Binder edits against a DUF4326 domain-containing protein

The target, a DUF4326 domain-containing protein from Actinomycetes: MSNERAASTVRAGGPRRVQLHRTRGWRKPPGVVVVARPSRWGNPFRLSGPDRVVDTLGDEPVVITCSRGASRATAVAMFRAALRDGELPFDGATVVAELSGHDLACWCPLLDADGAPVPCHADVLLEVANAGRPR

The starting design, an 87-residue minibinder: MDWETLEKIKEIVAKEDVDNVVVRLNRKGRPLLIVILDGKAYWFRVEKNHIHEEAPFASAGPLTEEEKQQMYRDAKRIVAAVKKVLQ

The site centres on a helical stretch of the target, with Ala73, Thr74, Ala77, Met78 and Ala81 followed by the charged Arg84 and Asp85. The target's Cys66 to Arg68 loop flanks one end, and its Asp55 and Glu87 lie toward the other. The binder presents three strands and neighbouring loops. Structures and outcomes are computed, not measured, so scoring above or below refers to predicted binding.

Trial 1. Phenylalanine goes in place of Asp19, which hydrogen-bonds to the target's Ser67 and forms a salt bridge with its Arg68, and leucine in place of Pro62, which has no steady contact. The pair scores far below the starting design, with no reliable placement on the target. Losing the charge pair is the likelier cause, though the edits are not separated.

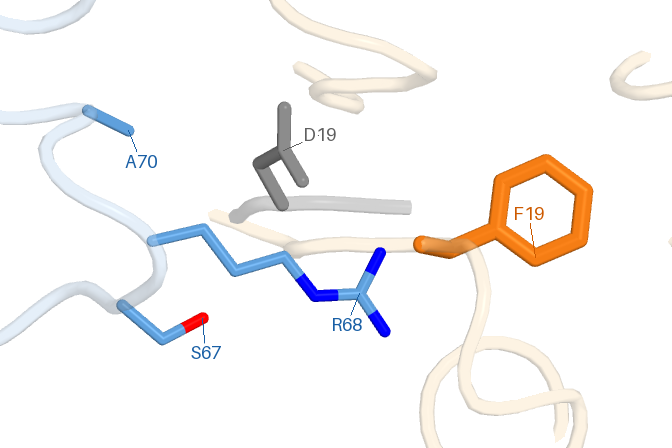
Phenylalanine in place of Asp19, laid onto the earlier pose by target Ser67 and Arg68, with the old side chain gray, the new orange and target residues blue. Only one of the repeated predictions is pictured each time, with dashes for its possible hydrogen bonds; the discussion ignores those that don't recur across predictions.

Trial 2. Isoleucine is tried in place of Phe57, a loop residue resting against the target's Arg80. The score is about level, and the edit is not kept. Isoleucine makes the same contact, so an aromatic ring seems unnecessary here.

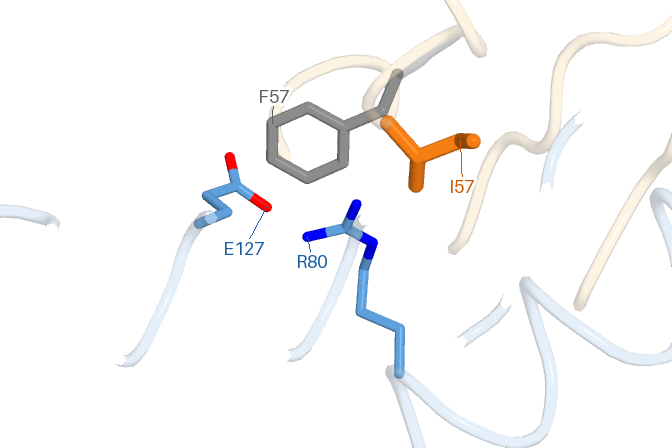
Isoleucine in place of Phe57, with target Arg80 and Glu127.

Trial 3. Methionine goes in place of Ile36, which packs from the second strand onto the target's Ala73 and Thr74. This scores below the best design so far, and the pose becomes uncertain. Both side chains are hydrophobic, so shape probably matters: compact, branched isoleucine suits a strand and may fit these small residues better than a long, flexible chain.

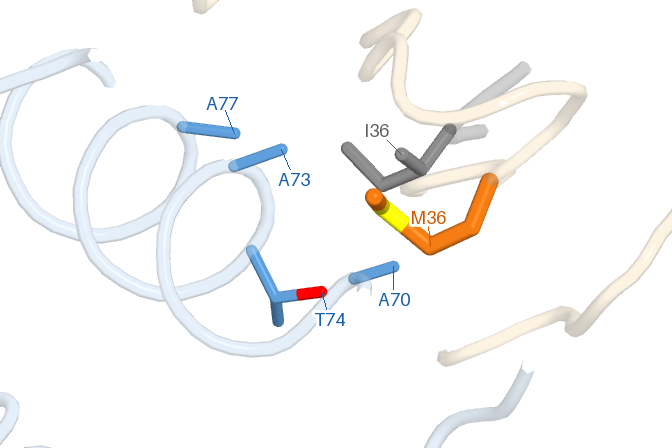
Methionine in place of Ile36, with target Ala70, Ala73, Thr74 and Ala77.

Trial 4. Tyrosine goes in place of both Asp17, another salt-bridge partner of the target's Arg68, and Ala60, which touches the target's Pro119. The variant scores below the best design so far and has no dependable pose. Either the lost charge or crowding from a new ring could be responsible.

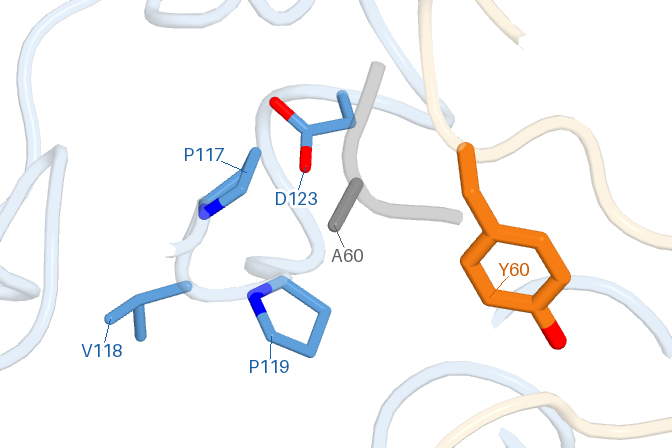
Tyrosine in place of Ala60, laid onto the earlier pose near target Pro119 and Asp123.

Trial 5. The edit is isoleucine in place of Pro62, a loop residue without a steady target partner. The score hardly moves, and proline stays. Isoleucine finds no partner either, although the binder's Val18 gains a backbone hydrogen bond to the target's Arg68. Position 62 appears peripheral.

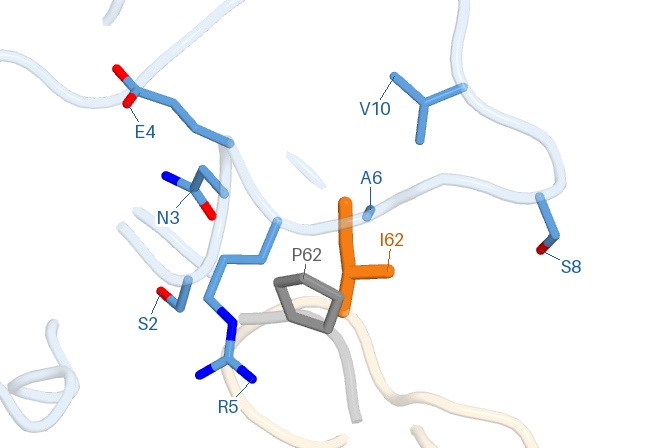
Isoleucine in place of Pro62, with target residues including Glu4, Arg5 and Ser8.

Trial 6. Lysine goes in place of Ile36, over the target's Ala73 and Thr74, and leucine in place of Gly39, which only grazes that alanine. Together they score far below the best design so far, leaving the binder's position unresolved. Lysine may bury a charge against a largely nonpolar patch, and leucine may strain a loop that relies on glycine's flexibility.

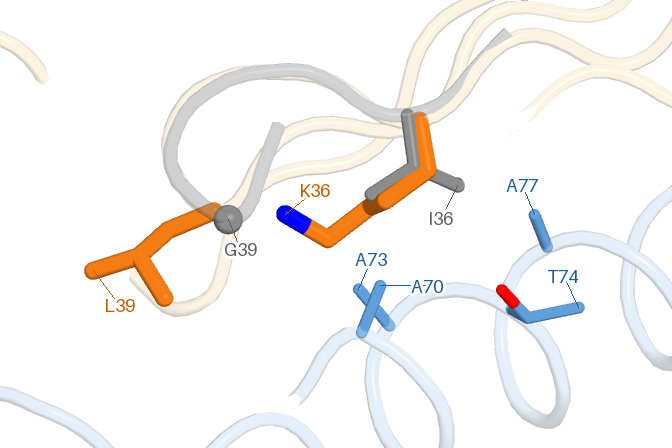
Lysine in place of Ile36 and leucine in place of Gly39, laid onto the earlier pose by target Ala73 and Thr74.

Trial 7. Tryptophan goes in place of Asn20, which touches the target's Cys66 and hydrogen-bonds to its Thr74, and tyrosine in place of Ile34, which lies on the target's Ala77 and Met78. The result scores below the best design so far. No clear pose emerges, perhaps because two large rings hold the strands away from the helix.

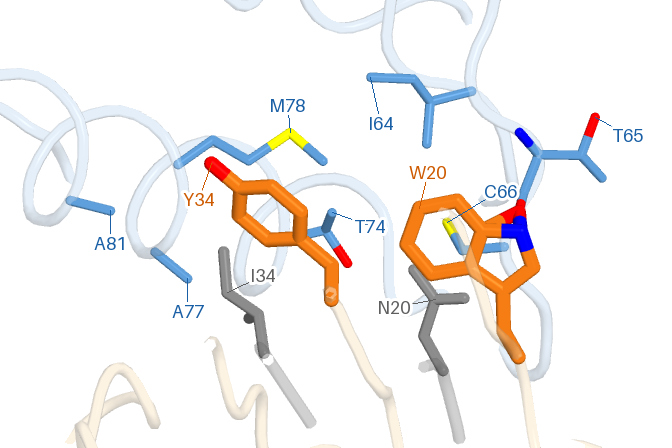
Tryptophan in place of Asn20 and tyrosine in place of Ile34, with target Cys66, Thr74, Ala77 and Met78.

Trial 8. Lysine is tried in place of Glu54, which pairs with the target's Arg84, along with leucine in place of the noncontacting Pro62. This variant scores below the best design so far and cannot be placed reliably. Since position 62 tolerates isoleucine, suspicion falls on the charge reversal, which could turn attraction to that arginine into repulsion.

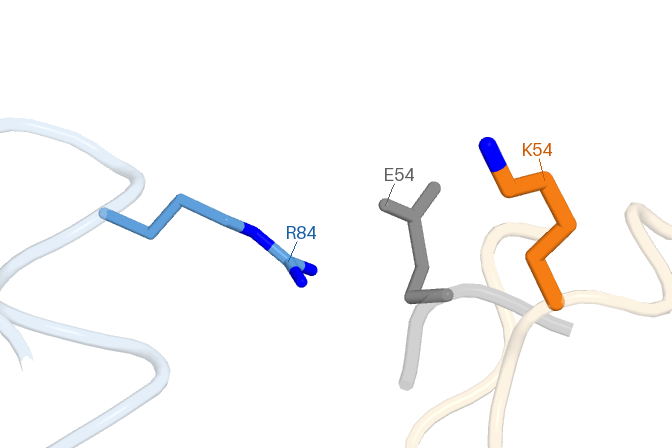
Lysine in place of Glu54, laid onto the earlier pose beside target Arg84.

Trial 9. Lysine goes in place of Asn20, the contact to the target's Cys66 and Thr74. It scores about the same as the best design so far and is not adopted. The pose shifts, with lysine hydrogen-bonding to the backbone of the target's Val63 and leaning on its Ile64. The binder gains packing on the target's Ala77 and Met78 while its Trp43 leaves the target's Arg80 and Arg84, apparently an even trade.

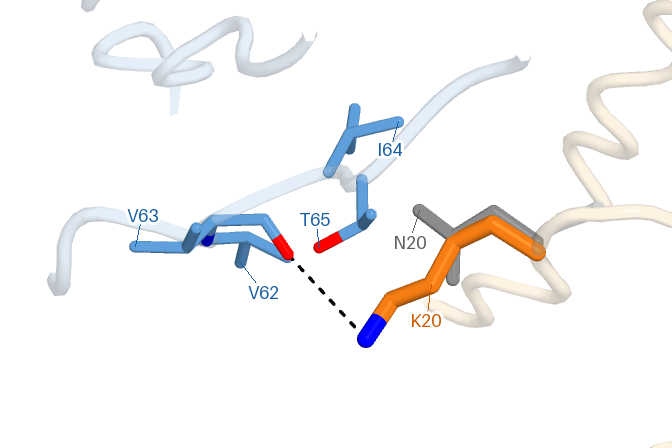
Lysine in place of Asn20 near target Val63 and Ile64, with the old binder laid onto the new pose.

Trial 10. Lysine goes in place of Trp43, which covers the target's Arg80, Ala81 and Arg84 from the third strand, and isoleucine in place of Ala60, next to the target's Pro119. The combination scores below the best design so far, without a trustworthy pose. A positive charge facing two arginines is a plausible cause, but so is added bulk at position 60.

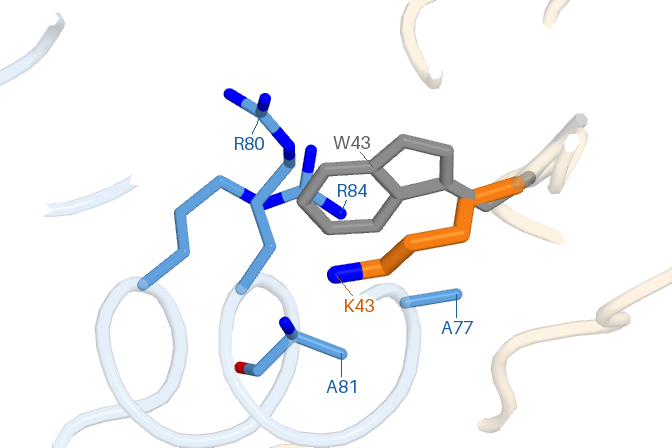
Lysine in place of Trp43, laid onto the earlier pose by target Arg80, Ala81 and Arg84.

Trial 11. Alanine is tried in place of Arg24, which forms salt bridges from the first strand to the target's Asp55 and Glu87. This scores far below the best design so far, and the binder has no settled position. The edit stands alone, so the arginine looks like an anchor, probably because its long, positive side chain reaches these acidic partners.

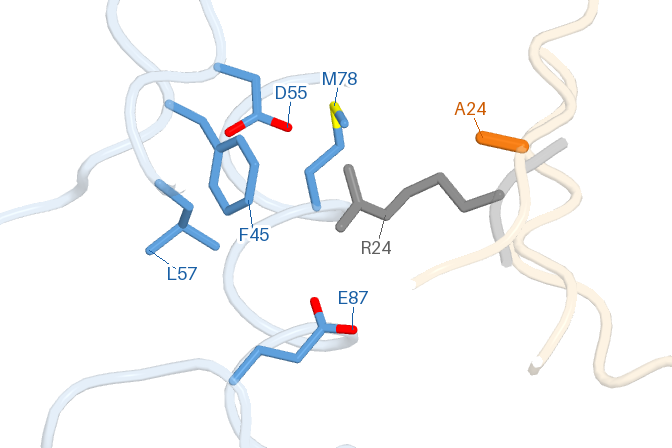
Alanine in place of Arg24, with target Asp55 and Glu87.

Trial 12. Arginine goes in place of Asp17, which pairs with the target's Arg68, and tyrosine in place of Ile36, on the target's Ala73 and Thr74. The pair scores below the best design so far, and its pose is uncertain. Like charges at the loop and excess bulk on the helix could each contribute.

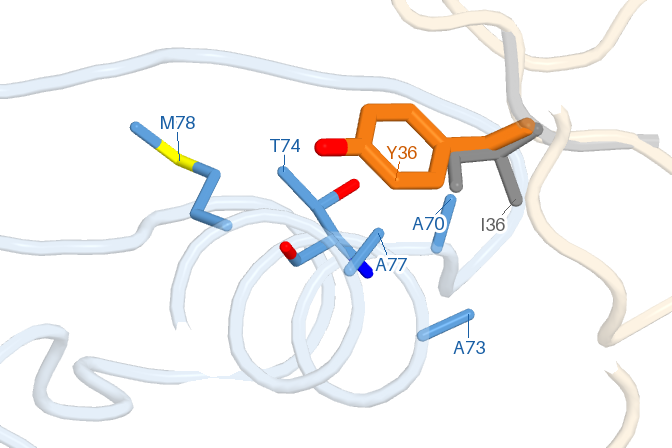
Tyrosine in place of Ile36, laid onto the earlier pose near target Ala73, Thr74 and Ala77.

Trial 13. Tyrosine goes in place of Asp17, the partner of the target's Arg68, now with phenylalanine in place of Pro62, which lacks a steady contact. This scores below the best design so far, with no convincing pose. All three variants that replace Asp17 have lost ground, which suggests its charge helps, although each carries a second edit.

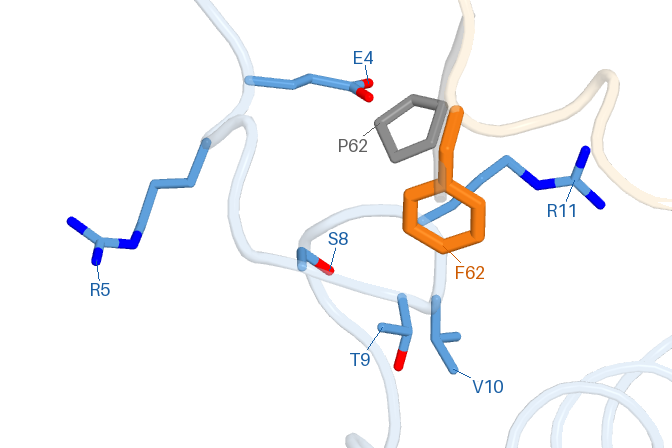
Phenylalanine in place of Pro62, laid onto the earlier pose near target Glu4, Arg5 and Ser8.

Trial 14. Tyrosine goes in place of Arg27, which hydrogen-bonds to the target's Gly86 and Glu87, and proline in place of Trp43, on the target's Arg80, Ala81 and Arg84. The variant scores far above the best design so far, and both edits are carried forward. Tyrosine keeps the backbone hydrogen bond and packing with the target's Glu87, while proline touches the target's Ala77. The pose shifts: the binder's Val22, Arg24 and Ala41 gain packing, and its Phe57 and Ala60 lose theirs. Removing the bulky tryptophan may let the strands settle differently, but neither edit can be credited alone.

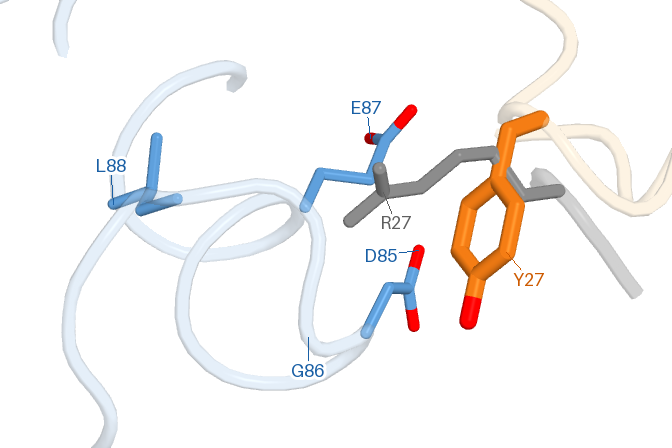
Tyrosine in place of Arg27, with target Asp85, Gly86 and Glu87.

Trial 15. Aspartate is tried in place of Pro43, which now rests on the target's Ala77. It scores far above the design from trial 14 and is kept. Aspartate forms a salt bridge with the target's Arg84, and the pose shifts again. Some packing by the binder's Val22 and Arg24 is lost, but its Asp17, Val18 and Asp19 gain polar contacts with the target's Ser67 and Arg68. The gain probably comes from matching the arginine's charge, perhaps helped by restoring a backbone NH to the strand.

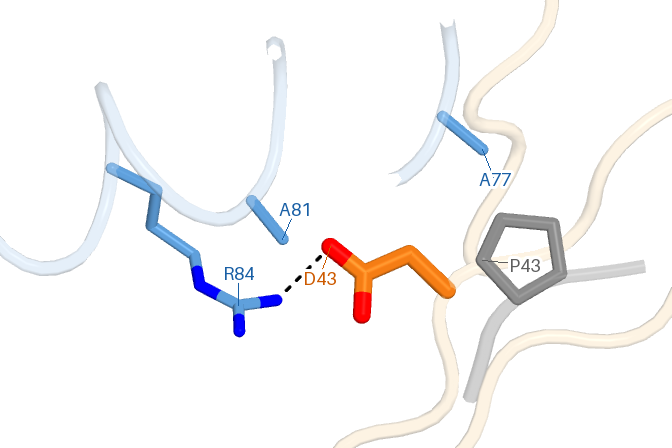
Aspartate in place of Pro43, with target Ala77, Ala81 and Arg84.

Trial 16. Histidine goes in place of Asn20, which now packs on the target's Cys66 and hydrogen-bonds to its Ser67 backbone and Thr74. This scores below the best design so far and is set aside. Histidine touches the target's Cys66 and Thr74 but makes neither hydrogen bond. Unlike lysine in the earlier background, it finds no substitute bond, which may explain the drop.

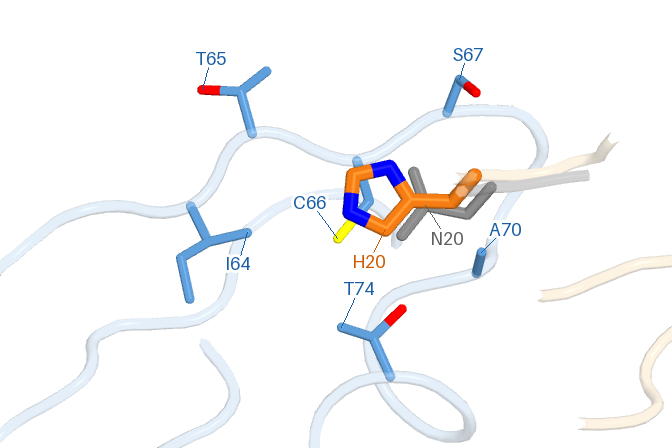
Histidine in place of Asn20, with target Cys66, Ser67 and Thr74.

The best design overall comes from trial 15, with tyrosine in place of Arg27 and aspartate in place of Trp43. It scores far above the start, and its interface is predicted with confidence.

Its sequence: MDWETLEKIKEIVAKEDVDNVVVRLNYKGRPLLIVILDGKAYDFRVEKNHIHEEAPFASAGPLTEEEKQQMYRDAKRIVAAVKKVLQ

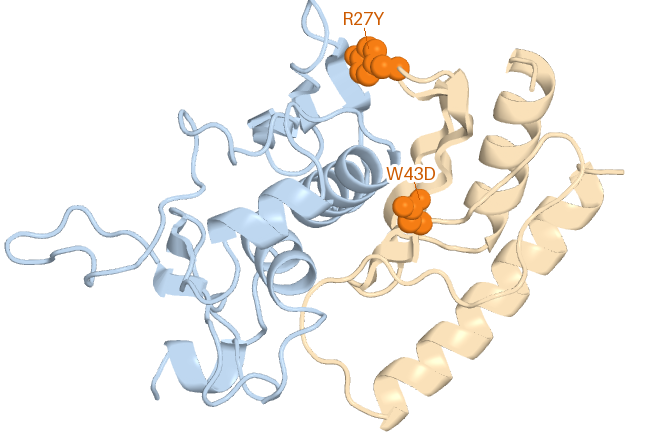
The final complex, with the target pale blue, the binder pale orange and side chains that differ from the start as orange spheres.

The predictions favor a compact hydrophobic centre with matched charges around it. The binder's Ile34 and Ile36 cover the target's helix from Ala70 to Met78. Among the charges, binder Arg24 pairs with target Asp55, and a small acid at binder position 43 pairs with target Arg84; single edits support both choices. Aspartates at binder positions 17 and 19 hold the target's Arg68, and Asn20 beside them supplies hydrogen bonds to the target's Ser67 and Thr74. The binder's Tyr27 ends up hydrogen-bonded to the target's Asp55 and lying against its Leu57, Gly58 and Glu87, though its own contribution is never isolated.

The predictions disfavor shortening binder Arg24, putting methionine at position 36 or putting histidine at position 20. On the weaker evidence of paired edits, they also argue against bulky or charged side chains in the hydrophobic centre, losing the acids at 17 and 19, and positive charges facing the target's Arg68 or Arg84. Binder positions 57 and 62 accept isoleucine with no clear predicted gain.